Mutations in a minibinder against a CID domain-containing protein from Tylenchina

Target, possibly a single domain of this protein: MDSEVMITFNKALLSVTESKAPISKQKIFDITKAAMNAIRYFKHVVLAIEKFLVKCRSEHKLSGLYVMDSILRQAKKQYKHKDVFAPRFAVNLQNTFTNILTCDTNDRLKVVRVINLWQANEIFKDEK

Starting binder, 92 residues: SKSSPAVSLFKIYVELVVEKLEEILKKLEGGEKIDLEEIDKWLEENEKQFYKQRPKVFGSSDNEELKKEVKEFAKLFKEVKKEIKEEKKKKQ

Here is the predicted structure of the unmutated complex.
Amino acid sequence: MDSEVMITFNKALLSVTESKAPISKQKIFDITKAAMNAIRYFKHVVLAIEKFLVKCRSEHKLSGLYVMDSILRQAKKQYKHKDVFAPRFAVNLQNTFTNILTCDTNDRLKVVRVINLWQANEIFKDEK
Amino acid sequence: SKSSPAVSLFKIYVELVVEKLEEILKKLEGGEKIDLEEIDKWLEENEKQFYKQRPKVFGSSDNEELKKEVKEFAKLFKEVKKEIKEEKKKKQ
């Protein structure tokens, strides 16, 4: 995908590995903004994040989860029931978490905290 | 996937909490020093979360695997709470 917004998003996502974990709030914000600007390509945005979580080293798995969390929360806030990101991430959710769970042992409780927040905020609510 | 996203997320949650509960039991059996008050707070928070979410994900009689996982979770959770309570009595 060669669109300008996708090039910008992919560059922002790859920058996660350019600095030491944990990912900064500013970098999370910049990646989230780029993802929202690329919403018409949401399938490619989600695929890029899923591929990042497959390939990245254990020290960046939690950072990738935080990016995913930020996109999910912003999309829910901005689009509510019309959100496309949560339904798309849900397609491969179990496989995505298989990769997230190769994170550093000390990051596992932080993963539990993210999951608790998603359940409380019904990020993956059935749309019926 | 065929299962709802909420069910999938709940299964992942259950798996992660079970792994932590087993770690806690292993540390208690090995005599490793652990922060019993911090663990108690974590247990209380996750007990509330588990029972709050459990009825939201159960509505299908077809999910017998999930029912077994939930039953095993509840049993292990109760066991860990008991061991933590007994460990606190020993250290008072």
């Amino acid at each position: 995908m060669d669109s300008e917004v996708m090039i910008t998003f992919n560059k922002a996502l790859l920058s996660v590995t350019e600095s030491k974990a944990p990912i900064s709030k500013q970098k999370i914000f910049d990646i989230t903004k780029a993802a929202m600007n690329a919403i018409r390509y949401f399938k490619h945005v989600v695929l890029a994040i899923e591929k990042f979580l497959v390939k990245c080293r254990s020290e960046h798995k939690l950072s990738g989860l935080y990016v995913m969390d930020s996109i999910l929360r912003q999309a829910k806030k901005q689009y509510k029931h019309k959100d496309v990101f949560a339904p798309r991430f849900a397609v491969n959710l179990q496989n995505t978490f298989t990769n997230i769970l190769t994170c550093d042992t000390n990051d596992r409780l932080k993963v539990v905290r993210v999951i608790n927040l998603w359940q409380a905020n019904e990020i993956f609510k059935d749309e019926k | 996937s065929k299962s709802s996203p909420a069910v999938s997320l709940f299964k992942i949650y259950v798996e992660l909490v079970v792994e932590k509960l087993e770690e806690i039991l292993k540390k208690l059996e090995g005599g490793e020093k652990i922060d019993l008050e911090e663990i108690d707070k974590w247990l209380e928070e996750n007990e509330k979360q588990f029972y709050k979410q459990r009825p939201k994900v159960f509505g299908s009689s077809d999910n017998e695997e999930l029912k077994k996982e939930v039953k095993e979770f509840a049993k292990l959770f109760k066991e860990v709470k008991k061991e933590i309570k007994e460990e606190k009595k020993k250290k008072q």

The site was a largely helical surface spanning target residues A90 to D126. It combined hydrophobic side chains (L93, F97, L101, L109, V111, V112, I115, W118, F124) with polar and charged ones (Q94, R108, N116, Q119). The binder laid helix 1 across this surface, with further contacts from helix 2. Nothing was measured: every structure and binding outcome was computed. Each step mutated the binder and was compared with the parent, the best design up to that point.

Step 1. P5L/F10Y/I12R changed helix 1, where P5 had rested against target A90 and F124, F10 had grazed Q119, and I12 had contacted Q94 and F97. The mutations were predicted to leave the binder holding the target far less tightly. The variant could not be placed reliably and was dropped. A charged arginine beside target F97 was one possible cause, but the mutations were not separated.

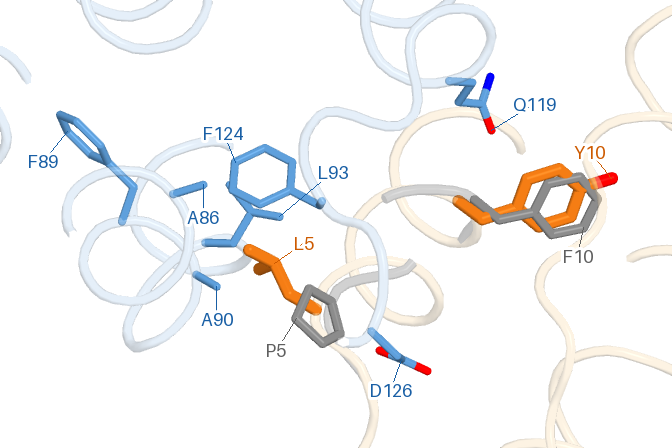
P5L and F10Y overlaid on the parent's pose near target A90, Q119 and F124, with old side chains in gray, new ones in orange and target residues in blue. Here and below, any dashes link polar atoms that lie close in one sampled model; some don't hold up in repeat predictions, and the text doesn't count them.

Step 2. S1V/P5L/L9M altered S1, a loop residue without steady target contact, along with P5 and L9. L9 had sat among target L93, F97, I115, W118 and Q119. The computed call was much worse, and no dependable binding position emerged. P5L was shared with step 1, although flexible methionine might also have fitted the pocket less well than leucine.

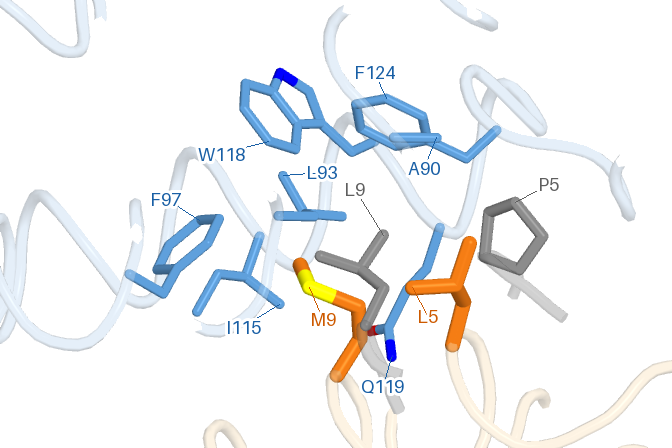
L9M and P5L near target A90, L93, F97, I115, W118 and F124.

Step 3. W42T replaced a helix 2 tryptophan that had touched target L109. With it in place, the binder was expected to bind far more weakly. T42 still reached L109, and binder V17 gained contact with target V112, while binder N46 lost its hydrogen bond to N116. These modest changes hardly explained so large a drop. The tryptophan may have supported the packing of the binder's own helices.

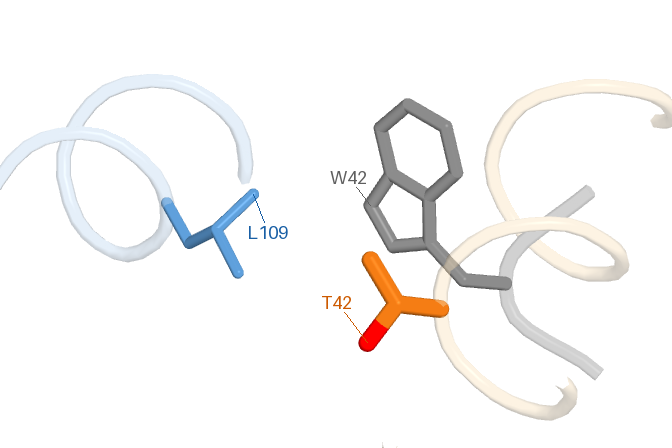
W42T beside target L109.

Step 4. S4A/Y13F/L16P changed loop residue S4, which had brushed target D126, and two helix 1 residues: Y13, against I115 and Q119, and L16, against L101 and V112. In the modelled complex, the variant bound far less favorably than the parent. Its position was uncertain. Proline lacks a backbone amide hydrogen and disrupts helices, making L16P the likeliest cause.

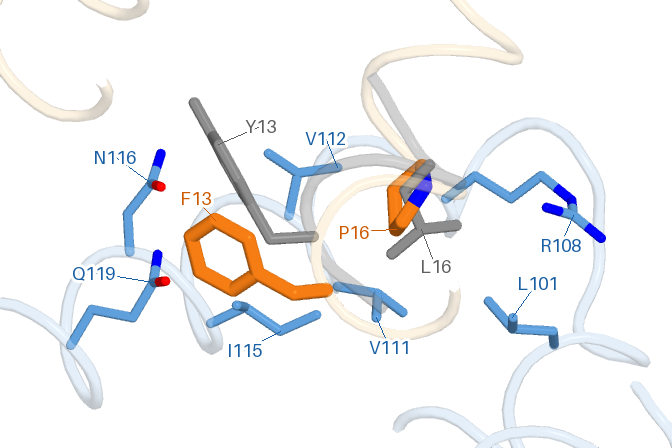
Y13F and L16P overlaid on the parent's pose near target L101, V112, I115 and Q119.

Step 5. L9K/F10M/Q53H replaced the pocket leucine, its neighbor F10, and helix 2 residue Q53, which had lain against target Q119. The prediction was that these mutations left binding much weaker. No trustworthy arrangement of the complex was obtained. Burying a lysine among hydrophobic target residues was probably costly, though the other mutations could have contributed.

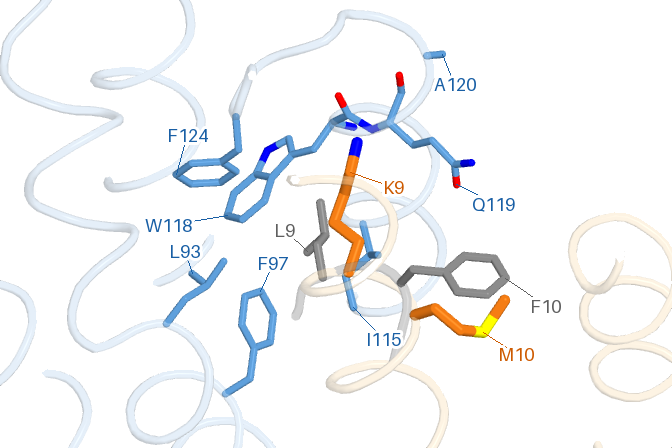
L9K and F10M near target L93, F97, I115, W118 and Q119.

Step 6. L9A/L16I/K20E changed L9 and L16 on the hydrophobic face of helix 1, and K20, which had touched target L109. The predicted verdict was far worse. A9 contacted only F124, giving up the leucine's former partners. I16 kept L101 and V112 and added F97, and E20 stayed against L109. New contacts from binder I12, E15 and V17 did not compensate. An underfilled pocket at position 9 was the most evident explanation, but it was not isolated.

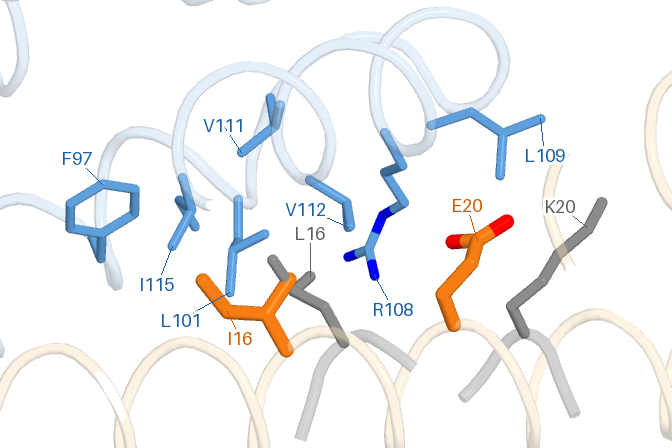
L16I and K20E near target F97, L101, L109 and V112.

Step 7. L9K alone replaced the leucine enclosed by target L93, F97, I115, W118 and Q119. With this single mutation, the binder was predicted to bind much more poorly, and it could not be positioned with confidence. The lysine was thus sufficient for a loss like that of step 5, presumably because the pocket offered its charge neither water nor an acidic partner.

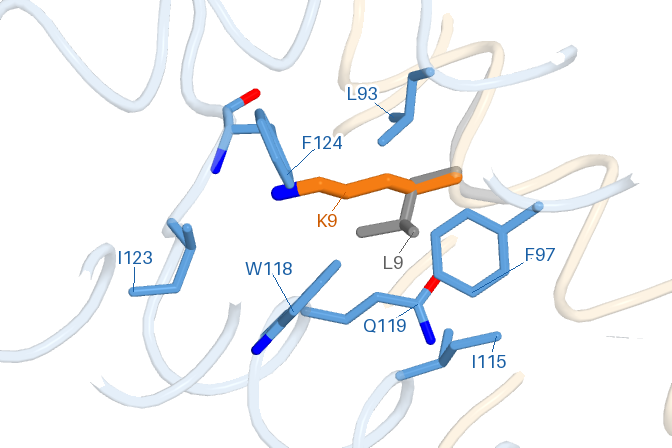
L9K overlaid on the parent's pose among target L93, F97, I115, W118 and F124.

Step 8. I12D/Q49T/K56R changed I12, beside target Q94 and F97, and two helix 2 residues. Q49 had contacted target N116 and hydrogen-bonded to its backbone, and K56 had formed a salt bridge with E122. The modelled variant bound far less favorably than the parent. It moved to another surface, where D12 paired with target K51, T49 touched K11, and R56 hydrogen-bonded to T17 and lay against E18. As in step 1, a charge at position 12 may have been incompatible with the original hydrophobic site.

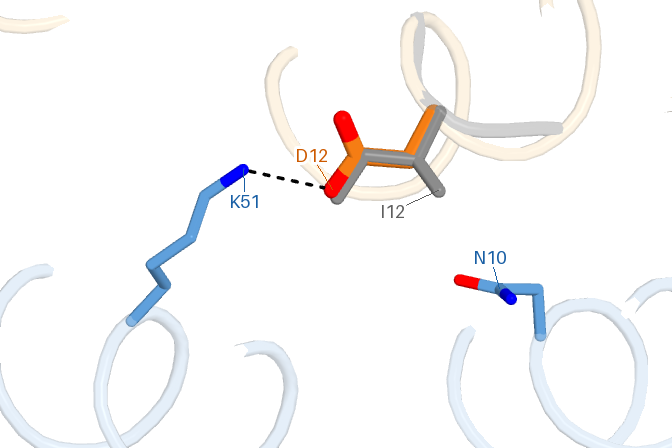
I12D near target N10 and K51, with the parent overlaid on the variant's pose.

Step 9. Q49I removed the glutamine that had hydrogen-bonded to the backbone of target N116. The mutation was predicted to leave binding about as tight as before, and the starting design remained the parent. I49 still touched N116, but the bond from position 49 and the one from binder N46 were both lost. Neither appeared essential, which also made the lost N46 bond an unlikely explanation for step 3.

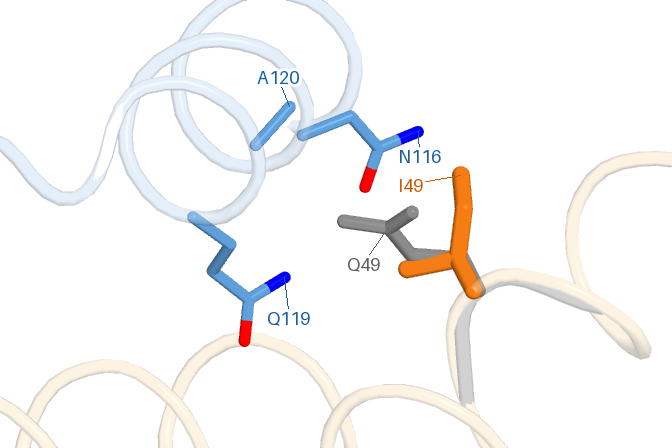
Q49I near target N116, Q119 and A120.

Step 10. Y13F removed the hydroxyl from the helix 1 ring that had contacted target I115 and Q119. The computed call was better, and the variant became the parent. F13 lay against V112 and N116 instead. Binder L9 gained target F124 and binder I12 gained I115, while P5 lost A90. Without a hydroxyl to accommodate, the ring and its helix probably settled more closely onto the hydrophobic surface. This result further implicated the proline in step 4.

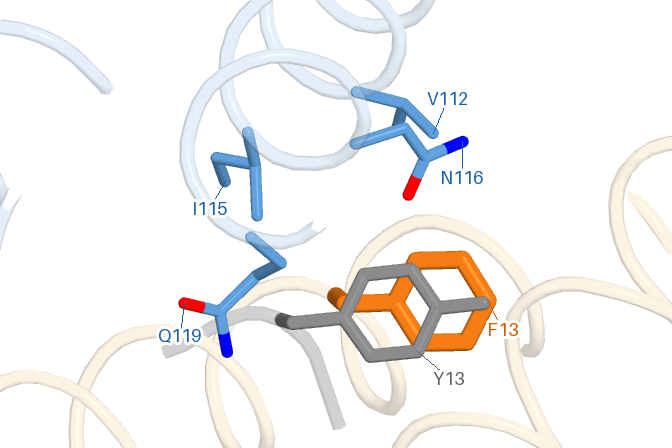
Y13F among target V112, I115, N116 and Q119.

Step 11. E19Q/K20Y/K52E changed E19, which had formed a salt bridge with target R108, K20 beside L109, and helix 2 residue K52, which had no steady target contact. With these in place, the binder was expected to bind far worse. Q19 only skimmed L101 and R108, Y20 remained against L109, and E52 made no lasting contact. Binder E23 took up a salt bridge with R108, but L9 lost target F97 and F13 lost N116. Neutralizing E19 may have loosened the seating of helix 1, although the tyrosine could also have done so.

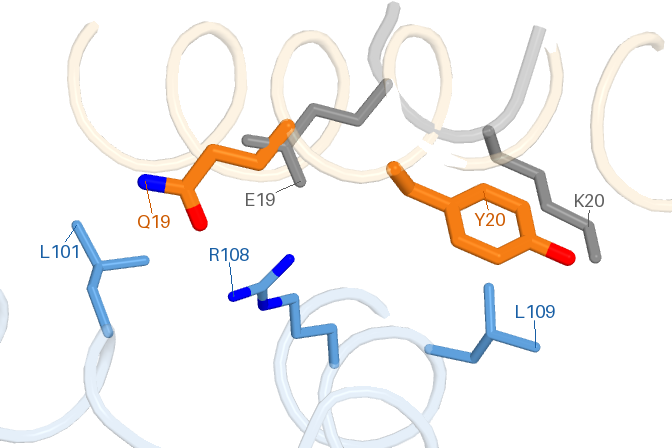
E19Q and K20Y near target L101, R108 and L109.

Step 12. S8A replaced a helix 1 serine that had only grazed target Q94. In the modelled complex, the variant bound about as favorably as the parent, and it was not kept. A8 made fuller contact with Q94, and binder E19 leaned against R108. The added nonpolar contact was apparently too small to matter.

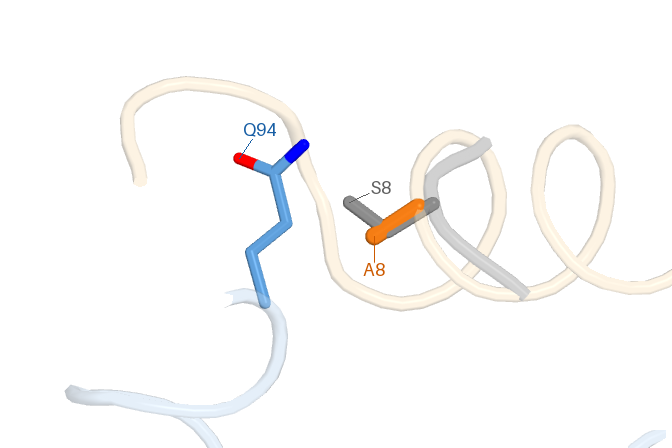
S8A beside target Q94.

Step 13. A6Q/I12V/Q53E changed A6, whose backbone had hydrogen-bonded to target Q119, I12, which now lay against F97 and I115, and Q53, also beside Q119. The mutations were predicted to leave the binder holding the target more tightly, and all were carried forward. Q6 hydrogen-bonded to the backbone of target F124 and touched D126. V12 kept F97 and I115 and added L101, and E53 gained a hydrogen bond to Q119. Binder S8 also settled against Q94, while W42 left L109. Either the new polar bonds or the compact valine could have accounted for the gain.

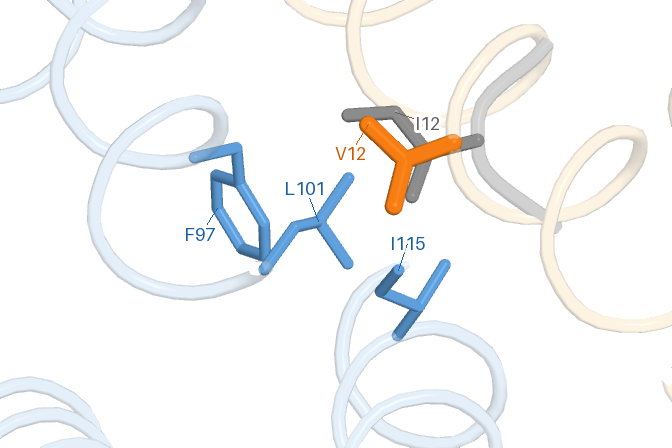
I12V among target F97, L101 and I115.

Step 14. L16F enlarged the helix 1 residue that had sat among target L101, R108, V111 and V112. The predicted verdict was much worse. The binder shifted, and F16 contacted F97, I100, L101, V111 and I115. Binder Q6 lost its bond to target F124, L9 lost F97 and V12 lost L101, despite some new contacts along the helix. The ring was probably too bulky for the leucine's place and displaced its neighbors from theirs.

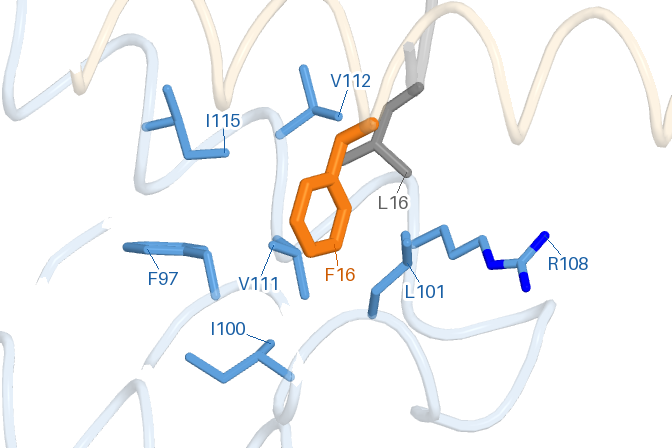
L16F among target F97, I100, L101, V111, V112 and I115.

Step 15. K41E reversed the charge of a helix 2 residue with no steady target contact. With it in place, the binder was expected to bind about the same, and the parent was retained. E41 likewise stayed clear of the target, although binder W42 regained L109. The charge was presumably too far from the interface to have much effect.

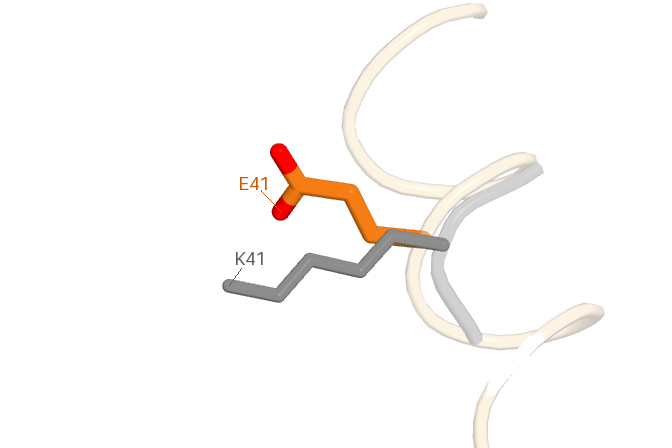
K41E, with no target residue close enough to be drawn.

Step 16. S8I/V18S/K27Q changed helix 1 at S8, which had contacted target Q94, and at V18 and K27, neither in steady contact with the target. The modelled variant bound more favorably than the parent and replaced it. I8 reached target L93 as well as Q94, binder P5 gained L93, and V17 gained V112. S18 and Q27 stayed off the interface. Isoleucine plausibly covered hydrophobic surface that alanine had not reached in step 12, but its contribution was not tested alone.

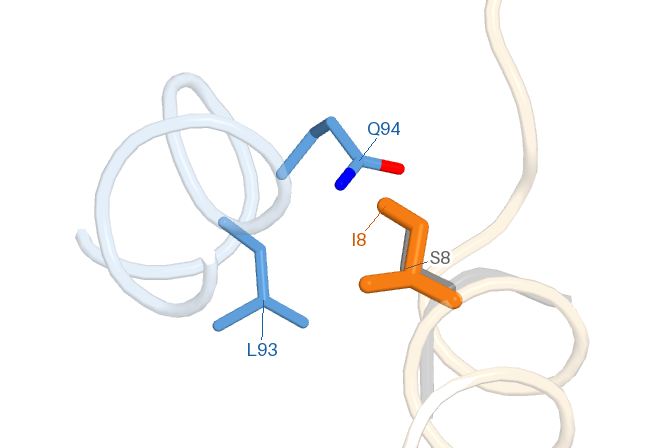
S8I beside target L93 and Q94.

The best design carried A6Q/S8I/I12V/Y13F/V18S/K27Q/Q53E. It was predicted to bind far better than the starting binder, with a confidently modelled interface.

Final sequence: SKSSPQVILFKVFVELVSEKLEEILKQLEGGEKIDLEEIDKWLEENEKQFYKERPKVFGSSDNEELKKEVKEFAKLFKEVKKEIKEEKKKKQ

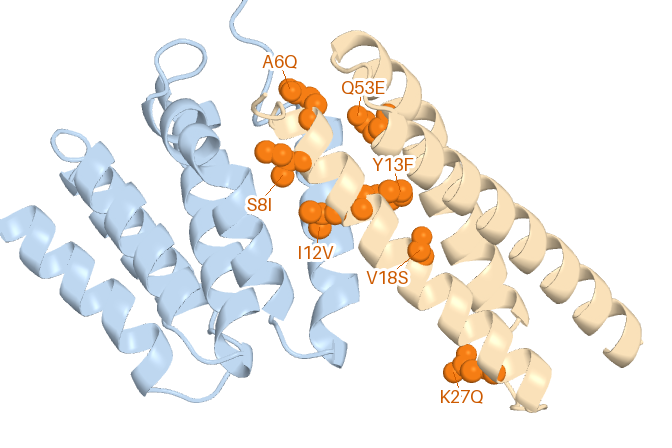
The final complex, with the target in pale blue, the binder in pale orange and side chains that differ from the start as orange spheres.

The predictions favored a binder that presented a closely fitted hydrophobic face on helix 1. Its core was leucine at 9, in the pocket formed by target L93, F97, I115, W118 and F124, and leucine at 16, against L101, V111 and V112. Between them, the favored residues were a branched aliphatic side chain at 12, facing F97, and phenylalanine rather than tyrosine at 13, facing V112 and N116. Isoleucine at 8 extended this face to target L93.

Around that core, the best model used polar side chains: binder Q6 bonded to the backbone of target F124, E15 and E19 paired with R108, and E53 lay beside Q119. Support for these came only from contacts and combined mutations. Binder positions 41 and 49 tolerated the changes tried, whereas W42 was better retained, possibly for the binder's own fold. The predictions argued most directly against lysine at 9, phenylalanine at 16 and threonine at 42. Combined mutations also cautioned against shrinking L9, charging position 12, neutralizing E19, and placing proline in the middle of helix 1.